# Exploring an antibody interface with ClpS, mutation by mutation

The target is the ATP-dependent Clp protease adapter protein ClpS from cyanobacteria: MSTSISTIEKPSVSTVRKIAPRYRVLLHNDDFNSMEYVVEALIETVPSLTAPQAIDIMMQTHNTGIGLVIVCEMEHAEFYCEGLKGKGLTSTIEPEE

The starting binder is an antibody Fv: VH: EVQLQESGPSLVKPSQTLSLTCSVTGDTSLFLGWSWIRKFPGNKLEYMGYIDLIGDTYYHPSLKSRISITRDTSKNQHYLQLSSVTTEDTATYYCANTSRGYWGEGTLVTVSA VL: DIVLTQSPATLSVTPGDSVSLSCRASQSVRFHLHWYQQKSHESPRLLIKYATTRLSGIPSRFSGSGSGTDFTLSINSVETEDFGMYFCQQVIGYTSTFGGGTKLEIK

The predicted pose of the binder on its target:
């Protein structure tokens, strides 16, 4: 039989990436770091964030206790989380789904 | 470039309220709040207080009963009021964002009868 | 109130000397400490933020070190334009305090 379209095919590289688990990097509120420091730490740790995005994350964290920093693959999420903790912030990761 | 400029009277009588304005020009979208700092004769600096981007204020405990910091975001201005002044309040007053290192030129206020 | 004690109060040096300025906090401020220079009739100039980070445009002869309660500003090979006042500022949380300052003057 043809190994054609009607058979189960190996997912493409793009499809595999979409299936791979993604992680939320979370920032937790604390009373020790100023708003300006939090924004600076976010921009330095996660260079894809713009200043407006970092400000929004800081405000979310301040107002609700938790801010979503970024959603990315596990290796990057661990790197960002450790970077934020290294700057004296409280950060965790969790699976997106 | 962001610039800060203090304005207000240079002479205030004892027991009156000192009122200063900080006018900010330039792109303020990256600034999260503003401080007032004063420098006494003898080169001592005192951090007086801070107002953040949502309007919450944080004051030095020794000034809490006499200080008010407010803002008008539509004018890019923020204001200092210090009530019941004495000659010990004579100082150069600065508005600033100390996290990013931006300071006004400062304005000398003398409290004298 | 977090008290910052700067020492010495005055340093008299010759250009070319290397110096260290001390700032001691009454309780831990972790790394939340800034260093300023203020010359006569000028506004304070931020040199070092968060204990060790030199701002853009600040000469490399300036460096900051320390954490917790003990902090040092180092100036390697003082130049004539470096004379003036130096202040530390703790920036932990939303309120702040300054040290009493160190005057760096020509010998």
């Amino acid at each position: 039989m043809s190994t054609s379209i009607s058979t189960i095919e190996k997912p493409s590289v793009s499809t595999v990436r979409k299936i791979a688990p993604r992680y939320r990097v979370l920032l937790h509120n604390d009373d020790f770091n100023s708003m300006e420091y939090v924004v600076e730490a976010l921009i330095e740790t996660v260079p894809s964030l713009t200043a407006p995005q970092a400000i929004d994350i800081m405000m979310q964290t301040h107002n609700t206790g938790i801010g979503l920093v970024i959603v990315c693959e596990m290796e990057h999420a661990e790197f960002y989380c450790e970077g934020l903790k290294g700057k004296g912030l409280t950060s965790t990761i969790e699976p997106e789904e | 470039e962001v610039q800060l400029q203090e304005s207000g009277p240079s002479l205030v009588k004892p027991s009156q309220t000192l009122s200063l304005t900080c006018s900010v020009t330039g792109d303020t979208s990256l600034f999260l709040g503003w401080s007032w700092i004063r420098k006494f004769p003898g080169n001592k600096l005192e951090y007086m207080g801070y107002i953040d981007l949502i309007g919450d204020t944080y004051y030095h405990p020794s000034l809490k009963s006499r200080i008010s910091i407010t803002r008008d975001t539509s004018k890019n201005q923020h204001y200092l009021q210090l009530s019941s002044v004495t000659t010990e309040d004579t100082a150069t007053y600065y508005c600033a964002n100390t996290s990013r290192g931006y300071w006004g030129e400062g304005t000398l206020v003398t409290v004298s009868a | 109130d977090i008290v910052l004690t700067q020492s010495p109060a005055t340093l008299s040096v010759t250009p070319g000397d290397s110096v260290s300025l001390s700032c001691r906090a009454s309780q831990s401020v972790r790394f939340h400490l800034h260093w300023y220079q203020q010359k006569s009739h000028e506004s304070p100039r931020l040199l070092i933020k968060y204990a060790t980070t030199r701002l853009s445009g600040i000469p490399s002869r300036f460096s900051g070190s320390g954490s917790g309660t003990d902090f040092t500003l180092s100036i390697n090979s003082v130049e004539t334009e470096d004379f003036g006042m130096y202040f530390c500022q703790q920036v932990i949380g939303y309120t702040s305090t300054f040290g009493g300052g160190t005057k760096l003057e020509i010998k």

The site includes a helical stretch of ClpS bearing Met35, Glu36, Tyr37, Val39 and Glu40, and further helical surface from Ala51 to Asn63. Loops contribute Asp31 through Ser34, as well as Gly88.

Antibody residues carry H: or L: for the heavy or light chain and are numbered sequentially along each; target residues have no prefix. Each step mutates the parent, the best design so far. All structures and outcomes are computer predictions, reflecting a model's assessment of the interface rather than measurements.

## Step 1: L:Y94W

What does a larger aromatic ring do at L:94 in CDR-L3? Predicted affinity stays about the same, and the parent is kept. The tyrosine rests against Met35, while tryptophan also reaches His62 without evident benefit.

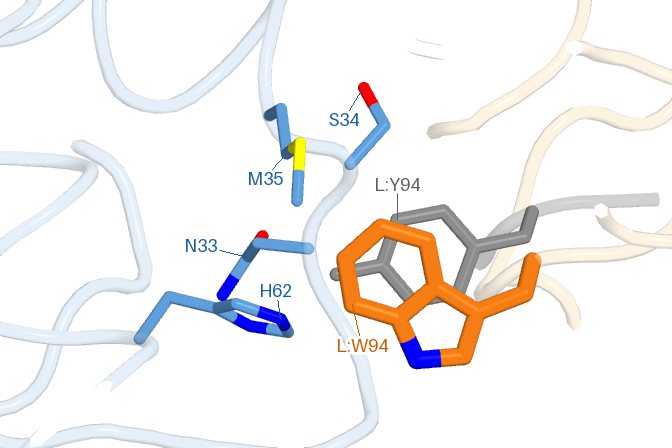
L:Y94W near Met35 and His62, with the old side chain gray, the new one orange and target residues blue. These views use one predicted model apiece and draw its polar contacts as dashes; only those that persist from model to model count as bonds in the text.

## Step 2: L:F31I + L:L55M

What if isoleucine replaces phenylalanine in CDR-L1 and methionine replaces leucine in CDR-L2? The variant is predicted to bind about as tightly, so neither mutation is retained. L:Ile31 meets Tyr37 as the ring did, suggesting that this contact need not be aromatic. Neither residue at L:55 steadily engages ClpS, and L:Tyr94 loses contact with Met35.

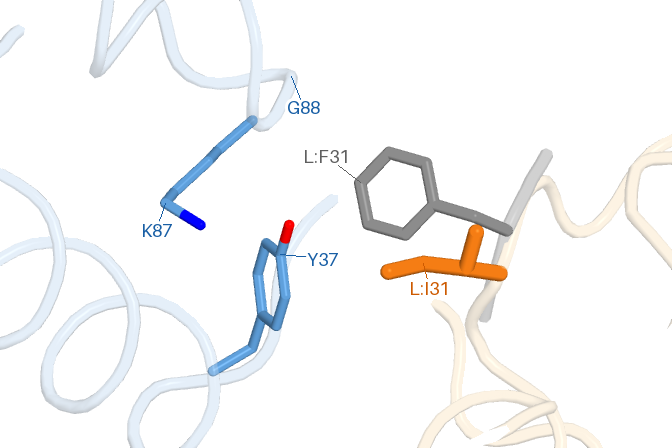
L:F31I beside Tyr37, Lys87 and Gly88.

## Step 3: H:S99N + L:Y94N

How does the design fare with new asparagines in CDR-H3 and CDR-L3? Predicted affinity increases greatly, making this the new parent. H:Ser99 simply lies against Glu36, whereas the longer asparagine also hydrogen-bonds to it, an amide being a natural donor for a carboxylate. L:Asn94 gives up the tyrosine's contact with Met35. The new bond is a plausible explanation, but removing the ring could matter too.

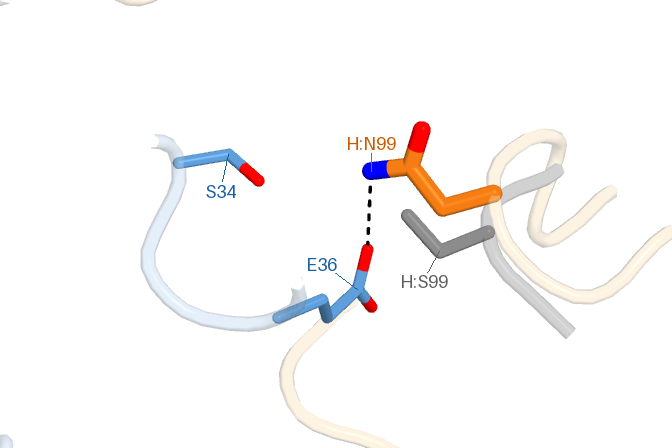
H:S99N with Ser34 and Glu36.

## Step 4: H:L32F + H:N99S

What happens when H:99 returns to serine while CDR-H1 gains a phenylalanine? Predicted binding hardly changes, and the parent stands. H:Phe32 keeps the leucine's contacts with Met35, Glu36, Val39 and Ile55, reaches Met58, and bonds to Glu36 through its backbone. Meanwhile, the H:99 hydrogen bond to Glu36 disappears. Gains may offset losses, or H:Asn99 may matter less than its bond suggests.

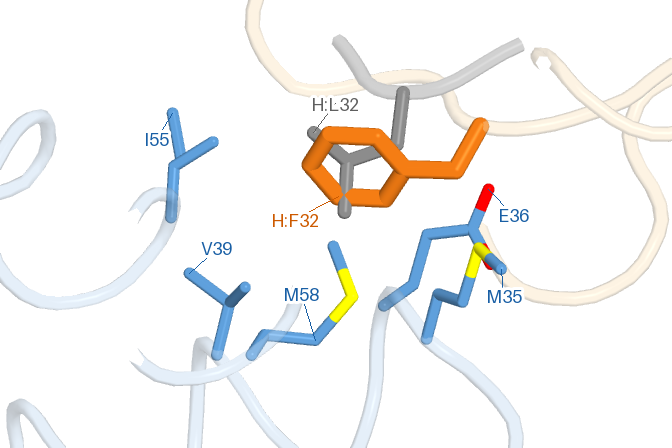
H:L32F among Met35, Glu36, Val39, Ile55 and Met58.

## Step 5: L:K49E + L:G93N

What follows from reversing a framework charge and replacing a CDR-L3 glycine with asparagine? Predicted affinity holds roughly level, so the parent remains. L:Lys49 forms a salt bridge with Glu40, and glutamate puts a like charge there instead. Where the glycine only grazes Asp31 and Phe32, however, L:Asn93 hydrogen-bonds to their backbones. These effects may cancel.

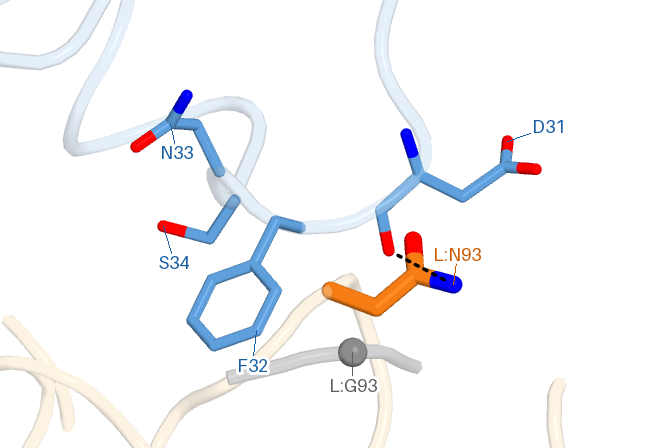
L:G93N alongside Asp31, Phe32, Asn33 and Ser34.

## Step 6: H:N97S + L:Y50A

How do smaller side chains in CDR-H3 and CDR-L2 affect things? This design is predicted to bind far more weakly and is dropped. Serine at H:97 loses the asparagine's hydrogen bond to Glu36, and alanine at L:50 loses the ring's packing against Tyr37. New hydrogen bonds elsewhere, to Glu36 and Ser34, apparently cannot compensate. Either mutation could account for most of the decline.

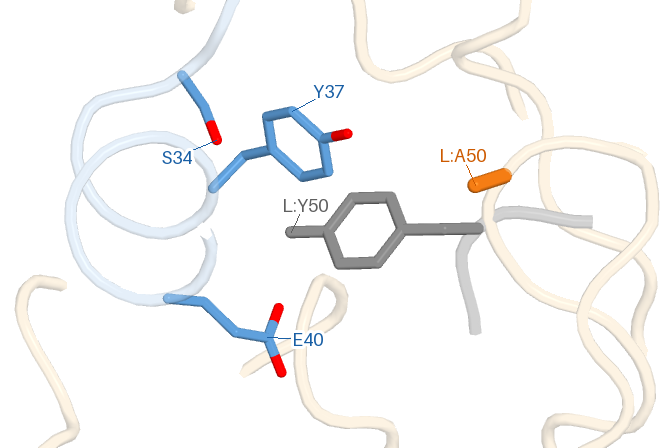
L:Y50A with Ser34, Tyr37 and Glu40.

## Step 7: L:I92V

Does trimming one carbon from a CDR-L3 isoleucine make a difference? Predicted affinity increases, and L:Val92 joins the parent. Both side chains sit against Phe32, while packing is lost between H:Leu53 and Met59 and between H:Asn99 and Glu36. Valine may fit the target loop more comfortably, but the contacts do not explain the gain.

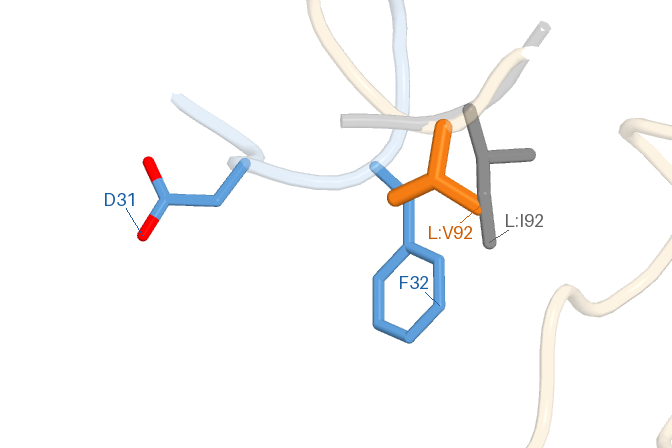
L:I92V next to Asp31 and Phe32.

## Step 8: L:V92L + L:G93W

What about more bulk at this position and its neighbor? Predicted affinity decreases, so valine and glycine stay. L:Leu92 still touches Phe32, and L:Trp93 keeps the backbone hydrogen bond that glycine now makes with Phe32 while adding packing against it and Asp31. Despite the added contact, the pair may crowd the loop or restrict its shape.

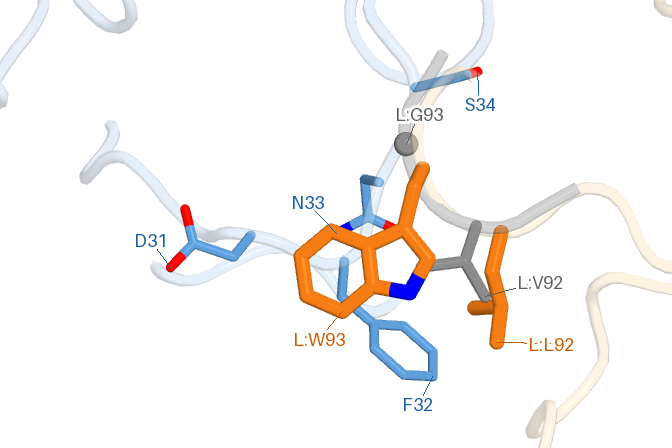
L:V92L + L:G93W by Asp31, Phe32, Asn33 and Ser34.

## Step 9: H:F31R + L:S28Y

How does ClpS receive an arginine in CDR-H1 together with a tyrosine in CDR-L1? The pair is predicted to bind more weakly and is set aside. In the parent, H:Phe31 covers Ala51 and Ile55, whereas arginine only brushes Ile55. L:Tyr28 makes fuller contact with Phe32 than serine does. A charged group probably suits the nonpolar helical patch poorly, though its effect is not isolated.

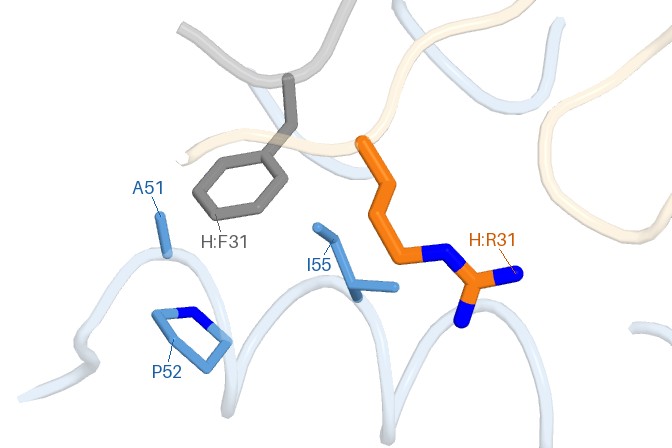
H:F31R near Ala51, Pro52 and Ile55.

## Step 10: H:I54A

What comes of cutting a CDR-H2 isoleucine back to alanine? There is little change in predicted affinity, and the parent is unchanged. Alanine largely gives up the contact with Met59, but neighboring H:Leu53 now packs there, which may cover the loss.

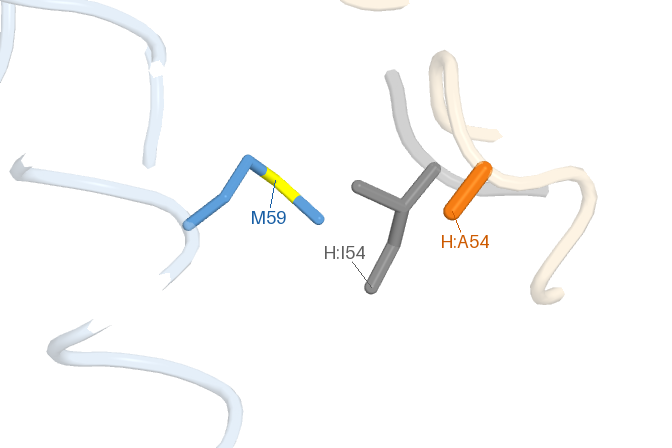
H:I54A at Met59, with the old binder overlaid on the new pose.

## Step 11: H:G33K + L:G93S

What if glycines in CDR-H1 and CDR-L3 become lysine and serine? Predicted affinity decreases, and both glycines are retained. H:Lys33 trades a backbone hydrogen bond to Glu36 for a salt bridge, but H:Asn97 loses its own bond to that residue. L:Ser93 also loses the backbone bond to Phe32. A new charge pair apparently need not repay the disruption that accompanies it.

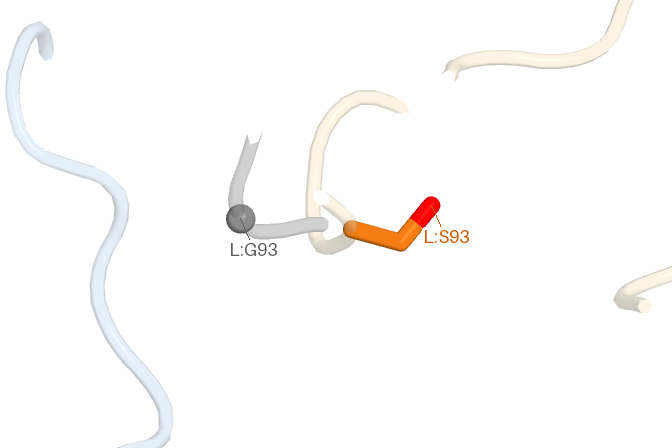
L:G93S, with the old binder overlaid on the new pose and no target residue close enough to show.

## Step 12: H:Y58V

Does it matter whether H:58 in CDR-H2 is tyrosine or valine? The two are predicted to bind similarly, so tyrosine stays. Its ring only skims Met35, and valine makes no lasting contact, consistent with a peripheral position. Elsewhere, H:Asp52 leaves Met35 and H:Asn99 regains its packing against Glu36.

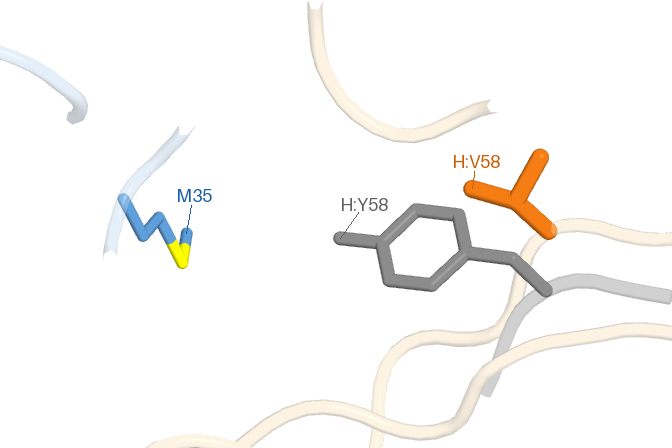
H:Y58V near Met35.

## Step 13: H:R100K + L:F31N

What results from lysine for arginine in CDR-H3, plus asparagine for phenylalanine in CDR-L1? The design is predicted to bind more tightly and becomes the parent. H:Arg100 has no stable partner on ClpS, whereas lysine forms a salt bridge with Glu36. L:Asn31 surrenders most of the ring's contact with Tyr37 and Gly88, while H:Leu32 gains Met58 and H:Leu53 gains Met59. The salt bridge, which here leaves the H:Asn97 bond intact, is a likely contributor, although neither mutation is tested alone.

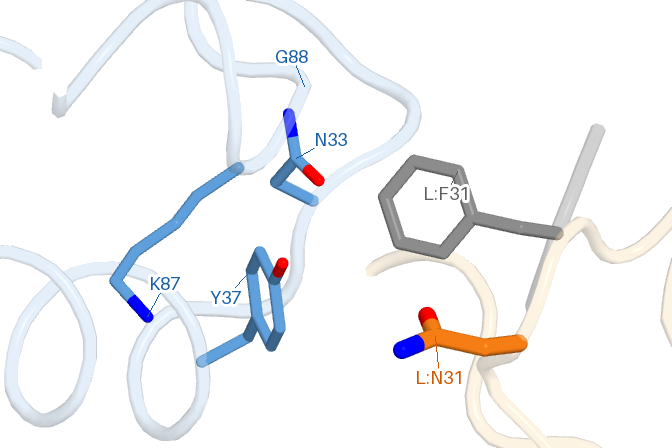
L:F31N with Asn33, Tyr37, Lys87 and Gly88.

## Step 14: H:D52F + H:Y58L

How does a more hydrophobic CDR-H2 perform? Predicted affinity decreases sharply, and the parent is kept. H:Phe52 contacts Met35 as the aspartate does, while H:Leu58 loses the tyrosine's faint contacts. Farther away, H:Tyr50 gains a hydrogen bond to Glu36, but the H:Lys100 salt bridge and the bond from L:His32 to Asn33 vanish. Since valine is tolerated at H:58 in an earlier parent, H:D52F is the likelier cause.

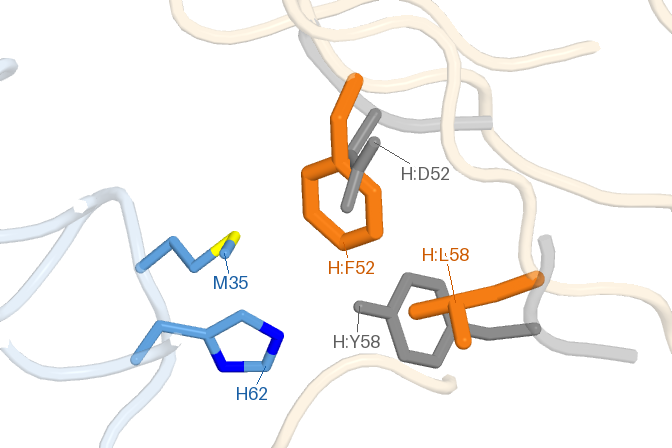
H:D52F + H:Y58L beside Met35 and His62.

## Step 15: L:Y50R

What does arginine do in place of the CDR-L2 tyrosine? The variant is predicted to bind much more weakly and is discarded. Arginine still lies against Tyr37, but the binder shifts: H:Leu30 leaves Ala51, and H:Leu32 leaves Met35 and Val39, as H:Phe31 and H:Gly33 pick up contacts. Together with step 6, this suggests that the tyrosine ring helps seat the antibody.

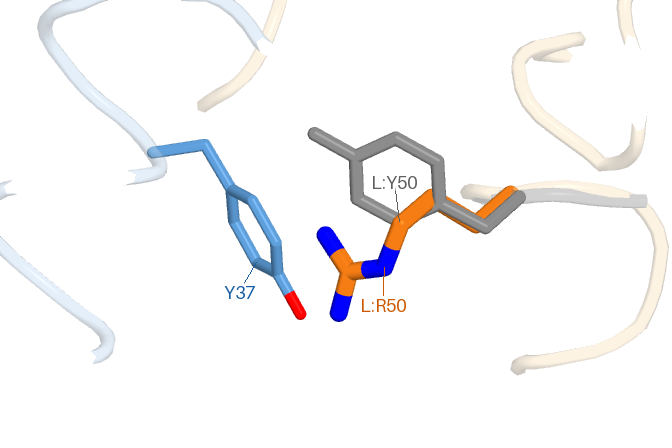
L:Y50R at Tyr37, with the old binder superimposed on the new pose.

## Step 16: H:L32W + L:V29Y

What is the effect of large aromatics in CDR-H1 and CDR-L1? Predicted affinity decreases greatly, so neither is carried forward. Tryptophan touches the same residues as H:Leu32, and L:Tyr29 hydrogen-bonds to the backbone of Phe32, a residue valine scarcely reaches. CDR-H2 gains contacts with His62, but H:Leu30 parts from Ala51, L:His32 parts from Phe32, and H:Asn97 loses its bond to Glu36. Bulk at either position may disturb the surrounding fit.

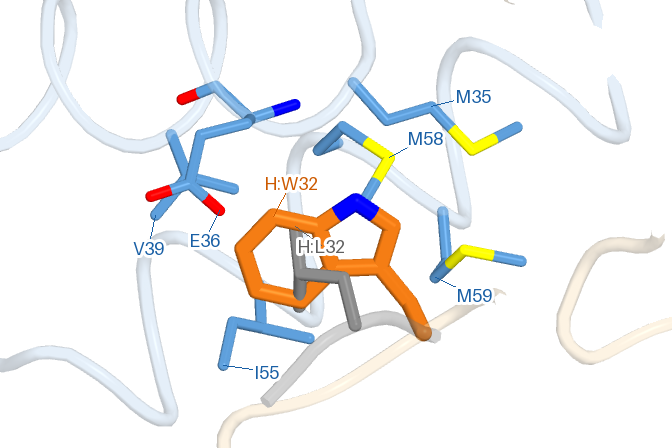
H:L32W among Met35, Glu36, Val39, Ile55, Met58 and Met59.

## Step 17: H:D56E

What happens when a CDR-H2 aspartate grows by one methylene? The design is predicted to bind far more weakly, and the parent stands. H:Asp56 has no persistent target contact, and glutamate barely reaches Met35. Yet the binder repositions, with the same CDR-H1 contacts lost and gained as in step 15. Aspartate may support the loop's shape, but the local contacts do not explain the shift.

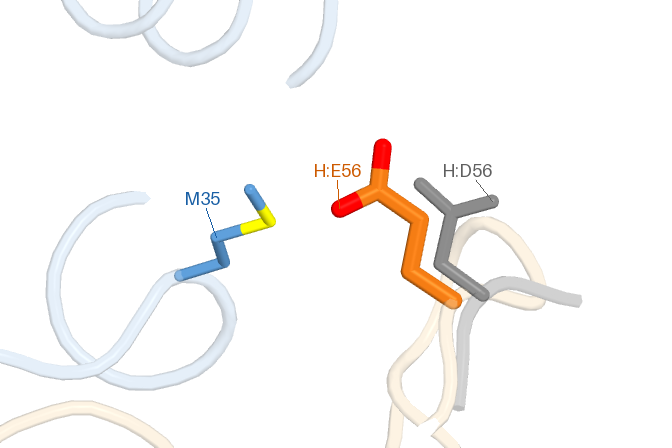
H:D56E near Met35, with the old binder superimposed on the new pose.

## H:S99N + H:R100K + L:F31N + L:I92V + L:Y94N

The best design comes from step 13 and includes the mutations from steps 3 and 7. It is predicted to bind far more tightly than the start, with a confidently modelled interface.

Its sequence is: VH: EVQLQESGPSLVKPSQTLSLTCSVTGDTSLFLGWSWIRKFPGNKLEYMGYIDLIGDTYYHPSLKSRISITRDTSKNQHYLQLSSVTTEDTATYYCANTNKGYWGEGTLVTVSA VL: DIVLTQSPATLSVTPGDSVSLSCRASQSVRNHLHWYQQKSHESPRLLIKYATTRLSGIPSRFSGSGSGTDFTLSINSVETEDFGMYFCQQVVGNTSTFGGGTKLEIK

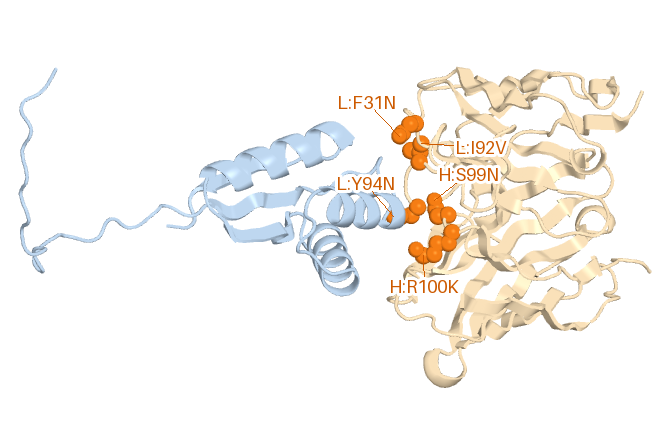
The final complex, with ClpS pale blue, the binder pale orange and side chains that differ from the start as orange spheres.

## What does ClpS want from a binder?

The predictions favor hydrogen-bond donors and positive charge around Glu36, supplied by H:Asn97 and H:Lys100 with H:Asn99 alongside. On the nonpolar helical surface they favor hydrophobic side chains of moderate size: H:Leu32 spans Met35, Val39, Ile55 and Met58, H:Leu30 covers Ala51 and Pro52, and H:Leu53 and H:Ile54 share Met59.

In the light chain, the favored arrangement places aromatic L:Tyr50 against Tyr37 and compact L:Val92 and L:Gly93 against Phe32. Polar links complete it, from L:His32 to Asn33, from L:Lys49 to Glu40, and from L:Arg30 and L:Asn94 to the backbones of Gly88 and Met35, respectively.

The predictions argue against replacing L:Tyr50 or lengthening H:Asp56. Less certainly, because the mutations come in pairs, they disfavor phenylalanine at H:52, tryptophan at H:32 or L:93, and positive charge at H:31 or H:33. Throughout, an added contact is a poor guide to predicted affinity unless the rest of the interface is checked as well.